Minibinder design review: D,D-heptose 1,7-bisphosphate phosphatase

The target, D,D-heptose 1,7-bisphosphate phosphatase from Eubacteriales: MKKAVFLDRDGVLCEDTDYVTSFEKFHIFPWAKEAVDIIHQKGYMAIVVTNQSAIARGMMTEALLLEMNDYLKEQTGVDDIFYCPHLPPDEKEIKPYRIFCNCRKPLTGMIDKASEKYKIDLTESYMIGDREKDIEMGRCAGVTSVLVGEASTEKWNLLEAIKEKVK

The starting design, a 69-residue minibinder: MSESDEEREERRERKKAIARVILFILHGLIKYYRRKAEEEGDPEAQIIREALARLFYAIADEVFGGDDR

Here is the predicted structure of the unmutated complex.
């Protein structure tokens, strides 16, 4: 079985610019590639799990997100990217992205999909995020969760957290 | 009577601890009814799953912060 470090995107690999809806707003941190390289050196897959409700809100297309995902892989070396484009239904309308999905954090559907695809040992794996919803998702999935950024006590970035907290 | 900053944080942390137990149970039930609705063709299970998901997100948004990406 494989082991993984699951990563949030916004605030972890790139700046959190409040709905990253264009490449102009998509700023990968300069140390992100180094962090992913260390994840790989430690014997983990690096797998992104990200809520992208901008798609359900009509603020960007899924096609653009897929372009951003290709760019993120190229720039950082992450092994795969799982995303949730959904929000719960609006009272008046149900649309392709306005559904009760299984993948929006803190539900664990993105981790479940990745674990099934790569045969991941979740007990040997981590979730690193900058929001409490990331930590709750990790708890429900049975991975070790690490909070980074402004919400954390140490205020570590991803690179620091990988060095200090990941086996 | 007013709360100190420490009393507010303690109450917030107790609320989170209770919510985590509830969300864990709801998560298991959501997975169960999802399987019944999708794999066994039980249409009432889909209604139940959606009600549980609504409750799950209401609690998660209240306790862990709402409306983000």
């Amino acid at each position: 079985m494989k082991k993984a470090v699951f990563l949030d995107r916004d605030g972890v690999l790139c700046e959190d610019t409040d709905y990253v809806t264009s490449f102009e707003k998509f700023h990968i941190f300069p140390w992100a590639k180094e962090a992913v390289d260390i994840i790989h050196q430690k014997g983990y897959m690096a797998i992104v799990v990200t809520n992208q409700s901008a798609i359900a809100r009509g603020m960007m297309t899924e096609a653009l997100l897929l372009e951003m995902n290709d760019y993120l892989k190229e720039q950082t070396g992450v092994d795969d990217i799982f995303y949730c484009p959904h929000l719960p239904p609006d009272e008046k309308e149900i649309k392709p992205y306005r559904i009760f999905c299984n993948c929006r954090k803190p539900l664990t559907g993105m981790i479940d999909k990745a674990s099934e695809k790569y045969k991941i040992d979740l007990t040997e794996s981590y979730m690193i995020g900058d929001r409490e919803k990331d930590i709750e998702m990790g708890r429900c999935a049975g991975v070790t969760s690490v909070l980074v950024g402004e919400a954390s006590t140490e205020k570590w970035n991803l690179l620091e957290a990988i060095k200090e907290k990941v086996k | 009577m007013s709360e100190s900053d420490e009393e507010r944080e303690e109450r917030r942390e107790r609320k989170k601890a209770i919510a985590r137990v509830i969300l864990f149970i709801l998560h298991g039930l959501i997975k169960y009814y999802r399987r019944k609705a999708e794999e066994e063709g039980d249409p009432e299970a889909q209604i139940i799953r959606e009600a549980l998901a609504r409750l799950f997100y209401a609690i998660a948004d209240e306790v862990f912060g709402g409306d983000d990406r």

The binder laid two helices across the target's hydrophobic Phe100, Pro106 and Leu107 and its charged Glu132, Lys133 and Glu136. The binder's tail reached an acidic pocket around target Asp10 and Asp16. All structures and outcomes here came from computational prediction, and none was measured. Substituted residues always belong to the binder, and their partners to the target.

Step 1 changed Arg54 to Met and Arg69 to Tyr. Arg54, in the second helix, had rested on target Phe100, while Arg69, ending the tail, had formed salt bridges with Asp10 and Asp16. The best guess from the prediction was that binding was unchanged, so the starting sequence remained the working design. Met54 still lay on Phe100, and Tyr69 hydrogen-bonded to target Asp18 and leaned on Tyr19 and Arg131, perhaps offsetting the lost bridges.

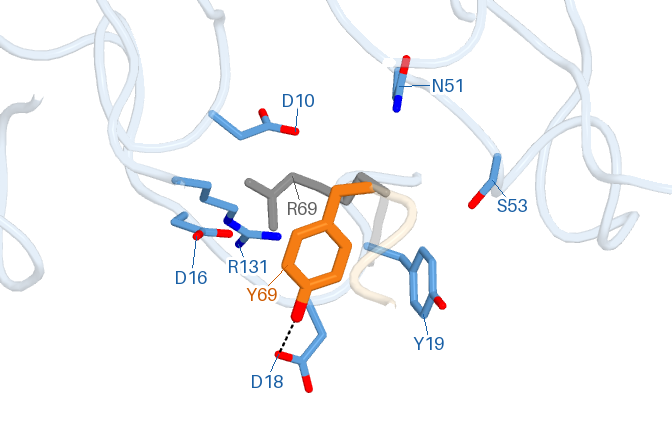
Arg69 to Tyr near target Asp10, Asp16, Asp18 and Tyr19, with the old side chain gray, the new one orange and target residues blue. Dashes in these pictures mark polar contacts in a single prediction; a bond that most other predictions lack is treated as absent in the text.

Step 2 changed Arg20 to Ser and Tyr57 to His. Arg20, in the first helix, had paired with target Glu136 but sat close to Arg139. Tyr57, in the second, had touched Pro88, Arg104 and Leu107. With both in place, predicted binding rose, and this became the working design. Ser20 hydrogen-bonded to Glu136, and His57 stayed against Arg104 and Leu107. Relief of repulsion from Arg139 may have helped, though neither substitution was tested alone.

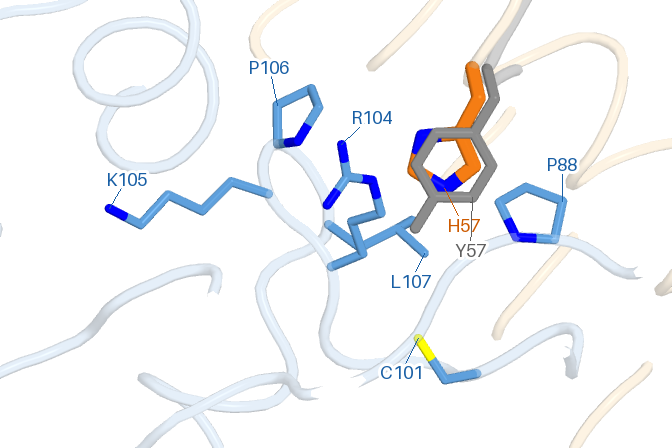
Tyr57 to His beside target Pro88, Arg104 and Leu107.

Step 3 changed Ser20 to Lys, Phe24 to Ala and Arg69 to Phe. Ser20 had bonded to target Glu136, Phe24 in the first helix had grazed Cys140, and Arg69 had bridged to Asp8, Asp10, Asp16 and Asp130. The prediction pointed to a large impairment. Lys20 only brushed the target, Ala24 made no lasting contact, and Phe69 lay on Tyr19. Losing polar contacts at both helix and tail may have been too much.

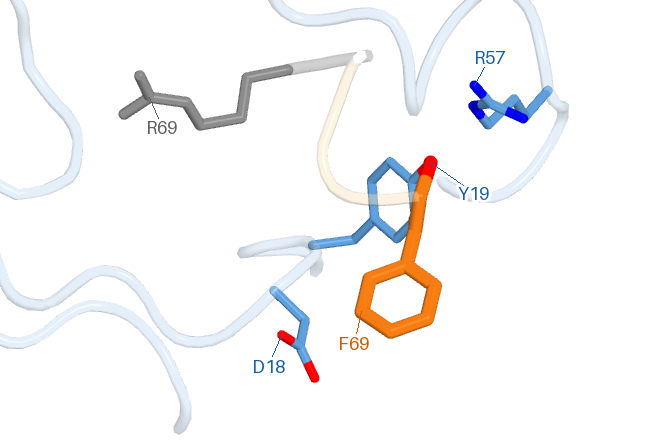
Arg69 to Phe near target Asp18, Tyr19 and Arg57, with the old binder overlaid on the new pose.

Step 4 changed Gly65 to Tyr and Asp68 to Trp in the tail. Gly65 had skimmed target Lys133, and Asp68 had formed salt bridges with target Arg57 and Arg104. Compared with the working design, this binder showed a large loss of predicted affinity. It could not be placed reliably, so new contacts were unknown. Bulky rings may have crowded the tail while removing its flexibility and a useful charge.

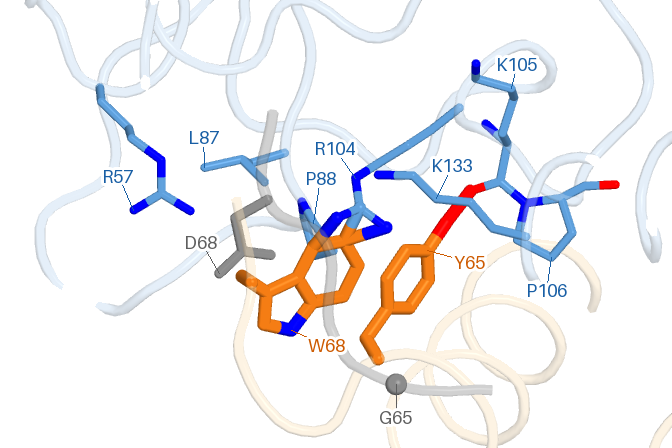
Asp68 to Trp and Gly65 to Tyr near target Arg57, Arg104 and Lys133.

Step 5 changed Lys16 to Trp, Ser20 to Asp and Ile30 to Gln in the first helix. Lys16 had paired with target Glu132, Ser20 had bonded to Glu136, and Ile30 had grazed Leu107. Put simply, the binder was predicted to stick far less tightly. No dependable pose emerged. Removing a positive charge and adding a negative one opposite the target's glutamates was a plausible cause.

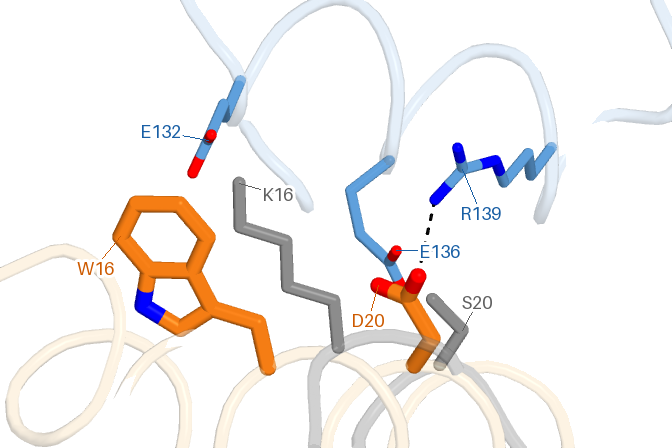
Ser20 to Asp and Lys16 to Trp near target Glu132, Glu136 and Arg139.

Step 6 changed Ile30 to Val, Phe56 to Tyr and Arg69 to Gln. Ile30 had brushed target Leu107, Phe56 in the second helix had covered Pro106 and Leu107, and Arg69 had occupied the acidic pocket. Modelled with the target, the variant seemed a much weaker binder. Its placement was uncertain. A hydroxyl on the hydrophobic patch could have been costly, as could the lost tail charge.

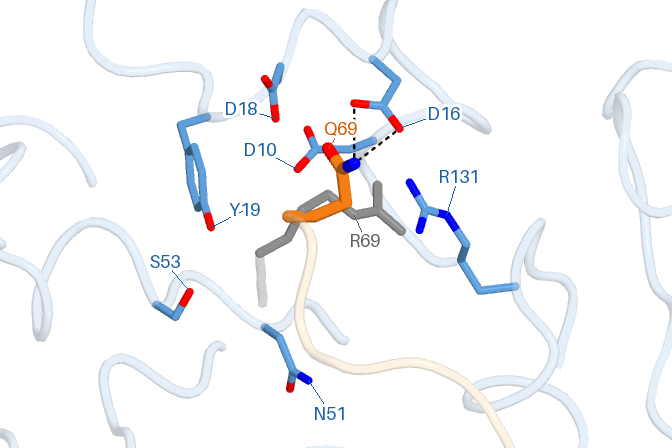
Arg69 to Gln near target Asp10, Asp16 and Ser53.

Step 7 changed Ser20 to His, Arg34 to Gly and Phe64 to His. Ser20 had bonded to target Glu136, Arg34 in the first helix had touched Asn102, and Phe64 in the second had lain across Glu132 and Glu136. The computed result suggested that binding was about unchanged, and the working design stood. Both histidines hydrogen-bonded to Glu136, while Gly34 left Asn102 and binder Lys16 lost its salt bridge. Gains and losses may have cancelled.

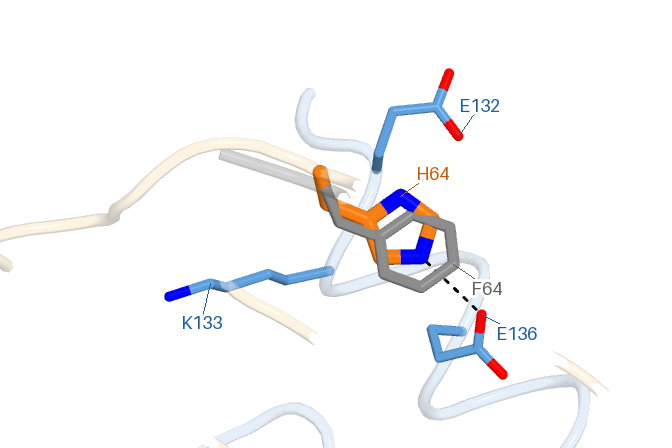
Phe64 to His beside target Glu132, Lys133 and Glu136.

Step 8 changed Leu23 to Ser, Phe56 to Tyr and Asp68 to Ala. Leu23, in the first helix, had rested on target Glu136, Phe56 had covered Pro106 and Leu107, and Asp68 had paired with target Arg57 and Arg104. With these in place, predicted binding fell sharply. There was no trustworthy pose to inspect. Each substitution could have disturbed packing or charge pairing, although Tyr56 was shared with step 6.

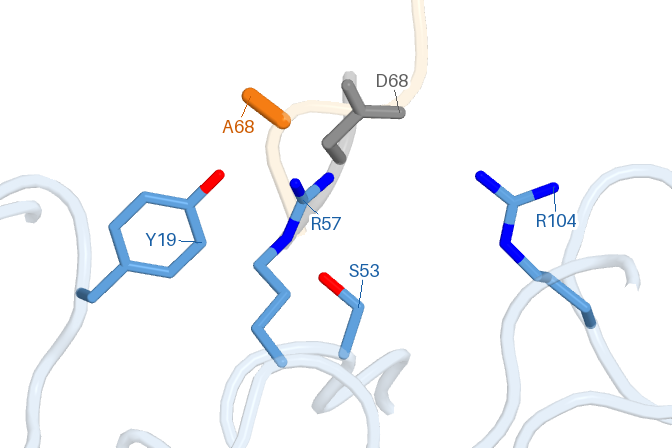
Asp68 to Ala near target Ser53, Arg57 and Arg104.

Step 9 changed Asp67 to Tyr and Arg69 to Tyr in the tail. Asp67 had bridged to target Arg131, and Arg69 to the pocket's aspartates. A large impairment was predicted. Both tyrosines made only glancing contacts. Since Tyr69 had been tolerated in step 1, suspicion fell on losing Asp67, or on losing both charges together.

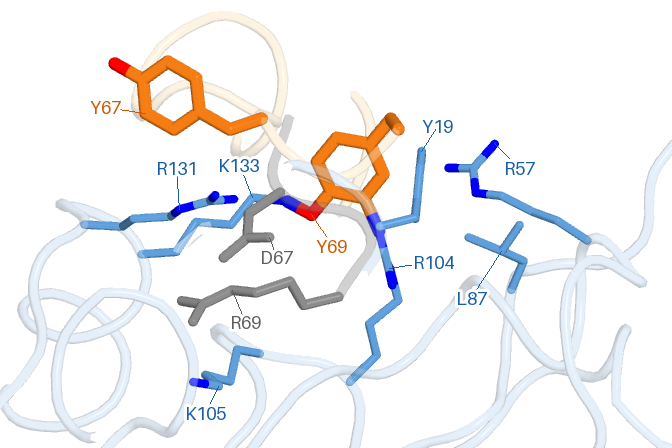
Arg69 to Tyr and Asp67 to Tyr near target Tyr19, Arg104 and Arg131, with the old binder overlaid on the new pose.

Step 10 changed Glu50 to Arg and Phe56 to Lys in the second helix. Glu50 had touched target Phe100, and Phe56 had covered Pro106 and Leu107. Against the working design, the variant showed a steep loss of computed affinity. It found no reliable position. A charged lysine probably suited the hydrophobic patch poorly, though Arg50 may have contributed.

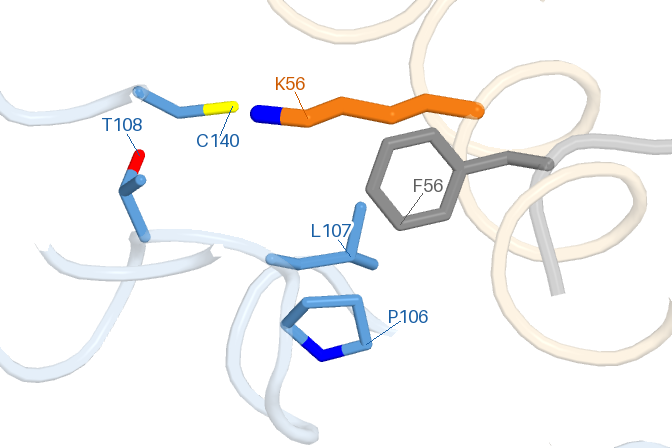
Phe56 to Lys near target Pro106, Leu107, Thr108 and Cys140.

Step 11 changed Glu50 to Asp and Arg69 to Glu. Glu50 had lain against target Phe100, and Arg69 among the aspartates. In short, the binder was expected to stick much as before, and neither change was kept. Asp50 still touched Phe100, while Glu69 hydrogen-bonded to target Ser53 and bridged to Arg104. The charge reversal was apparently tolerated because a basic partner lay near the acidic pocket.

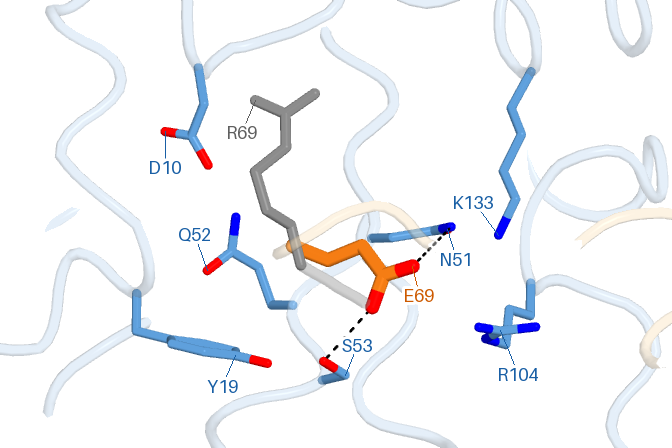
Arg69 to Glu near target Asn51, Gln52, Ser53 and Arg104.

Step 12 changed Arg34 to Gln and Arg69 to Tyr. The arginines had met target Asn102 and the acidic pocket, respectively. The modelled variant seemed no different as a binder and was not carried forward. Gln34 stayed on Asn102, and Tyr69 hydrogen-bonded to target Asp16 and Arg131, probably compensating for the lost salt bridges. This strengthened the suspicion that losing Asp67 had mattered in step 9.

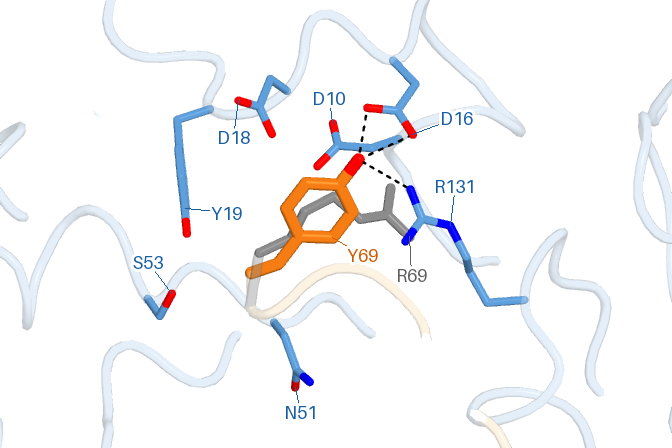
Arg69 to Tyr near target Asp16, Asp18, Tyr19 and Arg131.

Step 13 changed Arg49 to Phe and Gly66 to Lys. Arg49, in the second helix, had leaned on target Phe100 and bonded to its backbone, while Gly66 in the tail had skimmed Lys133. The prediction was that the pair greatly strengthened binding, and both entered the working design. Phe49 lay against target Phe100 and Cys101, whereas Lys66 only brushed Arg131 and Lys133. Binder Phe24 and Ile30 also settled onto target Cys140 and Leu107. Aromatic packing seemed the likelier explanation, but an effect of Lys66 on the tail's shape could not be excluded.

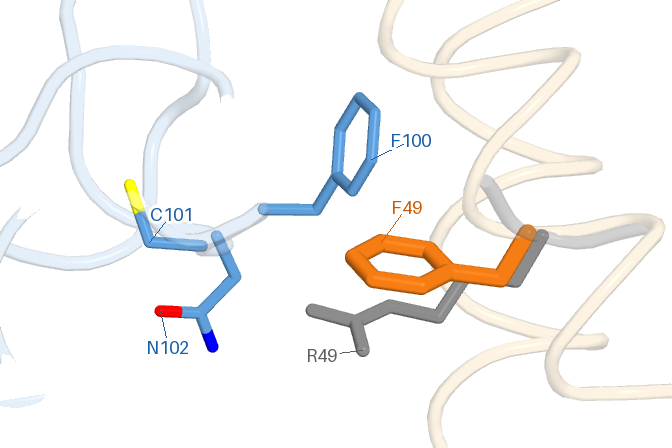
Arg49 to Phe beside target Phe100, Cys101 and Asn102.

Step 14 changed Phe56 to Leu and Phe64 to Lys. Phe56 had covered target Pro106 and Leu107, and Phe64 had spanned Glu132 and Glu136. With these in place, computed binding fell a long way. The pose was too uncertain to read. Leucine was still hydrophobic and lysine complemented the glutamates in charge, so the flat shape of one or both rings may have mattered.

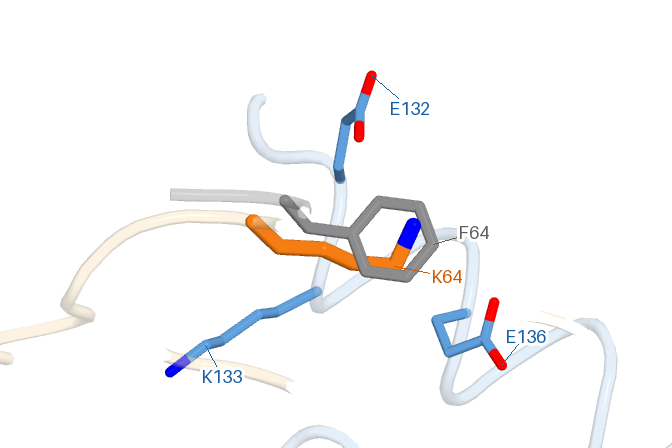
Phe64 to Lys near target Glu132, Lys133 and Glu136.

Step 15 changed Phe24 to Pro, His27 to Asn and Ala53 to Val. In the first helix, Phe24 had touched target Cys140, and His27 had met Leu107 and hydrogen-bonded to Thr108. Ala53, in the second, had grazed Phe100. The prediction indicated a probable improvement, and all three joined the working design. Pro24 stayed on Cys140, Asn27 kept the Thr108 bonds and reached Cys140, and Val53 pressed against Phe100, although binder Ser20 lost its bond to Glu136. Closer packing may have outweighed proline's usual cost in a helix, but no single substitution could be credited.

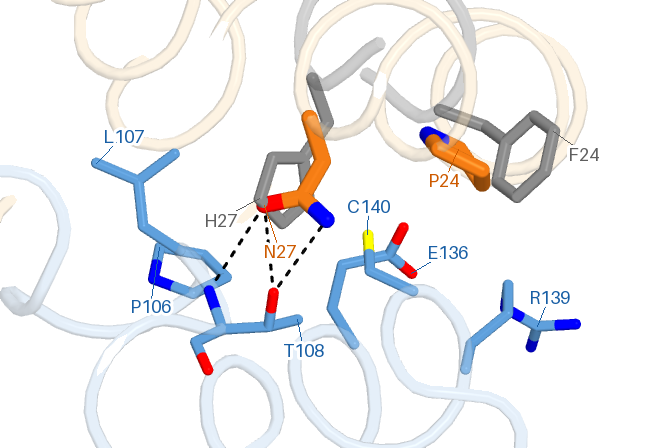
His27 to Asn and Phe24 to Pro near target Leu107, Thr108 and Cys140.

Step 16 changed Arg12 to Leu, Arg34 to Gly and Glu62 to Ala. Arg12, in the first helix, had bridged to target Glu132, Arg34 had touched Asn102, and Glu62 in the second helix had lacked a steady partner. Compared with the working design, predicted affinity was about level, and the changes were not kept. None of the new residues held a contact, suggesting that those lost had been dispensable.

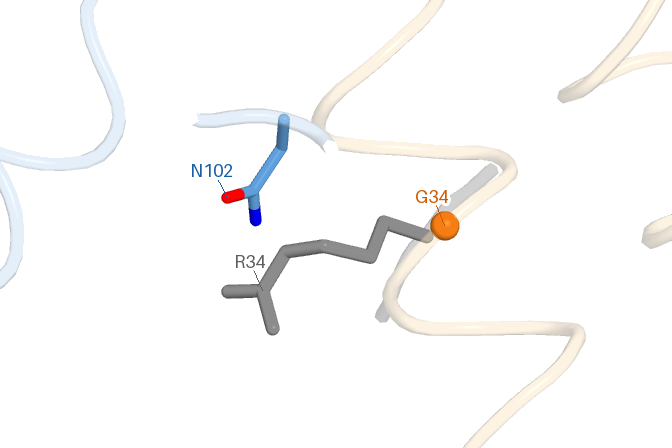
Arg34 to Gly beside target Asn102.

The best design came from step 15 and was predicted to bind far better than the start, with a confidently modelled interface. It carried Arg20 to Ser, Phe24 to Pro, His27 to Asn, Arg49 to Phe, Ala53 to Val, Tyr57 to His and Gly66 to Lys.

Its sequence: MSESDEEREERRERKKAIASVILPILNGLIKYYRRKAEEEGDPEAQIIFEALVRLFHAIADEVFGKDDR

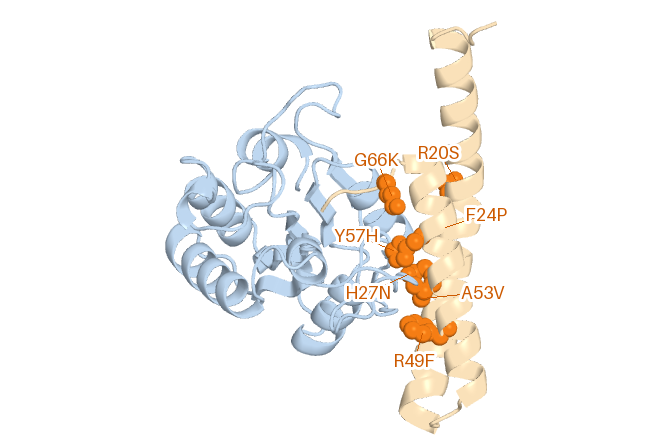
The whole final complex, with the target pale blue, the binder pale orange and the substituted side chains as orange spheres.

The predictions favored a hydrophobic face on the binder's second helix, with Phe49 and Val53 against target Phe100, and Phe56 over target Pro106 and Leu107. Along the first helix they favored Lys16 opposite target Glu132, a neutral polar residue at 20, and a hydrogen-bonding side chain at 27 for target Thr108. A ring, Phe or His, suited binder position 64, and aspartates suited 67 and 68 near the target's basic residues. Binder positions 12, 34, 54 and 62 appeared tolerant, and 69 accepted Arg, Tyr or Glu when it found polar partners.

The predictions disfavored every variant that replaced binder Phe56, as well as those that removed a tail aspartate or made the first helix more acidic opposite the target's glutamates. Because substitutions always came in groups, each of these preferences remained an inference.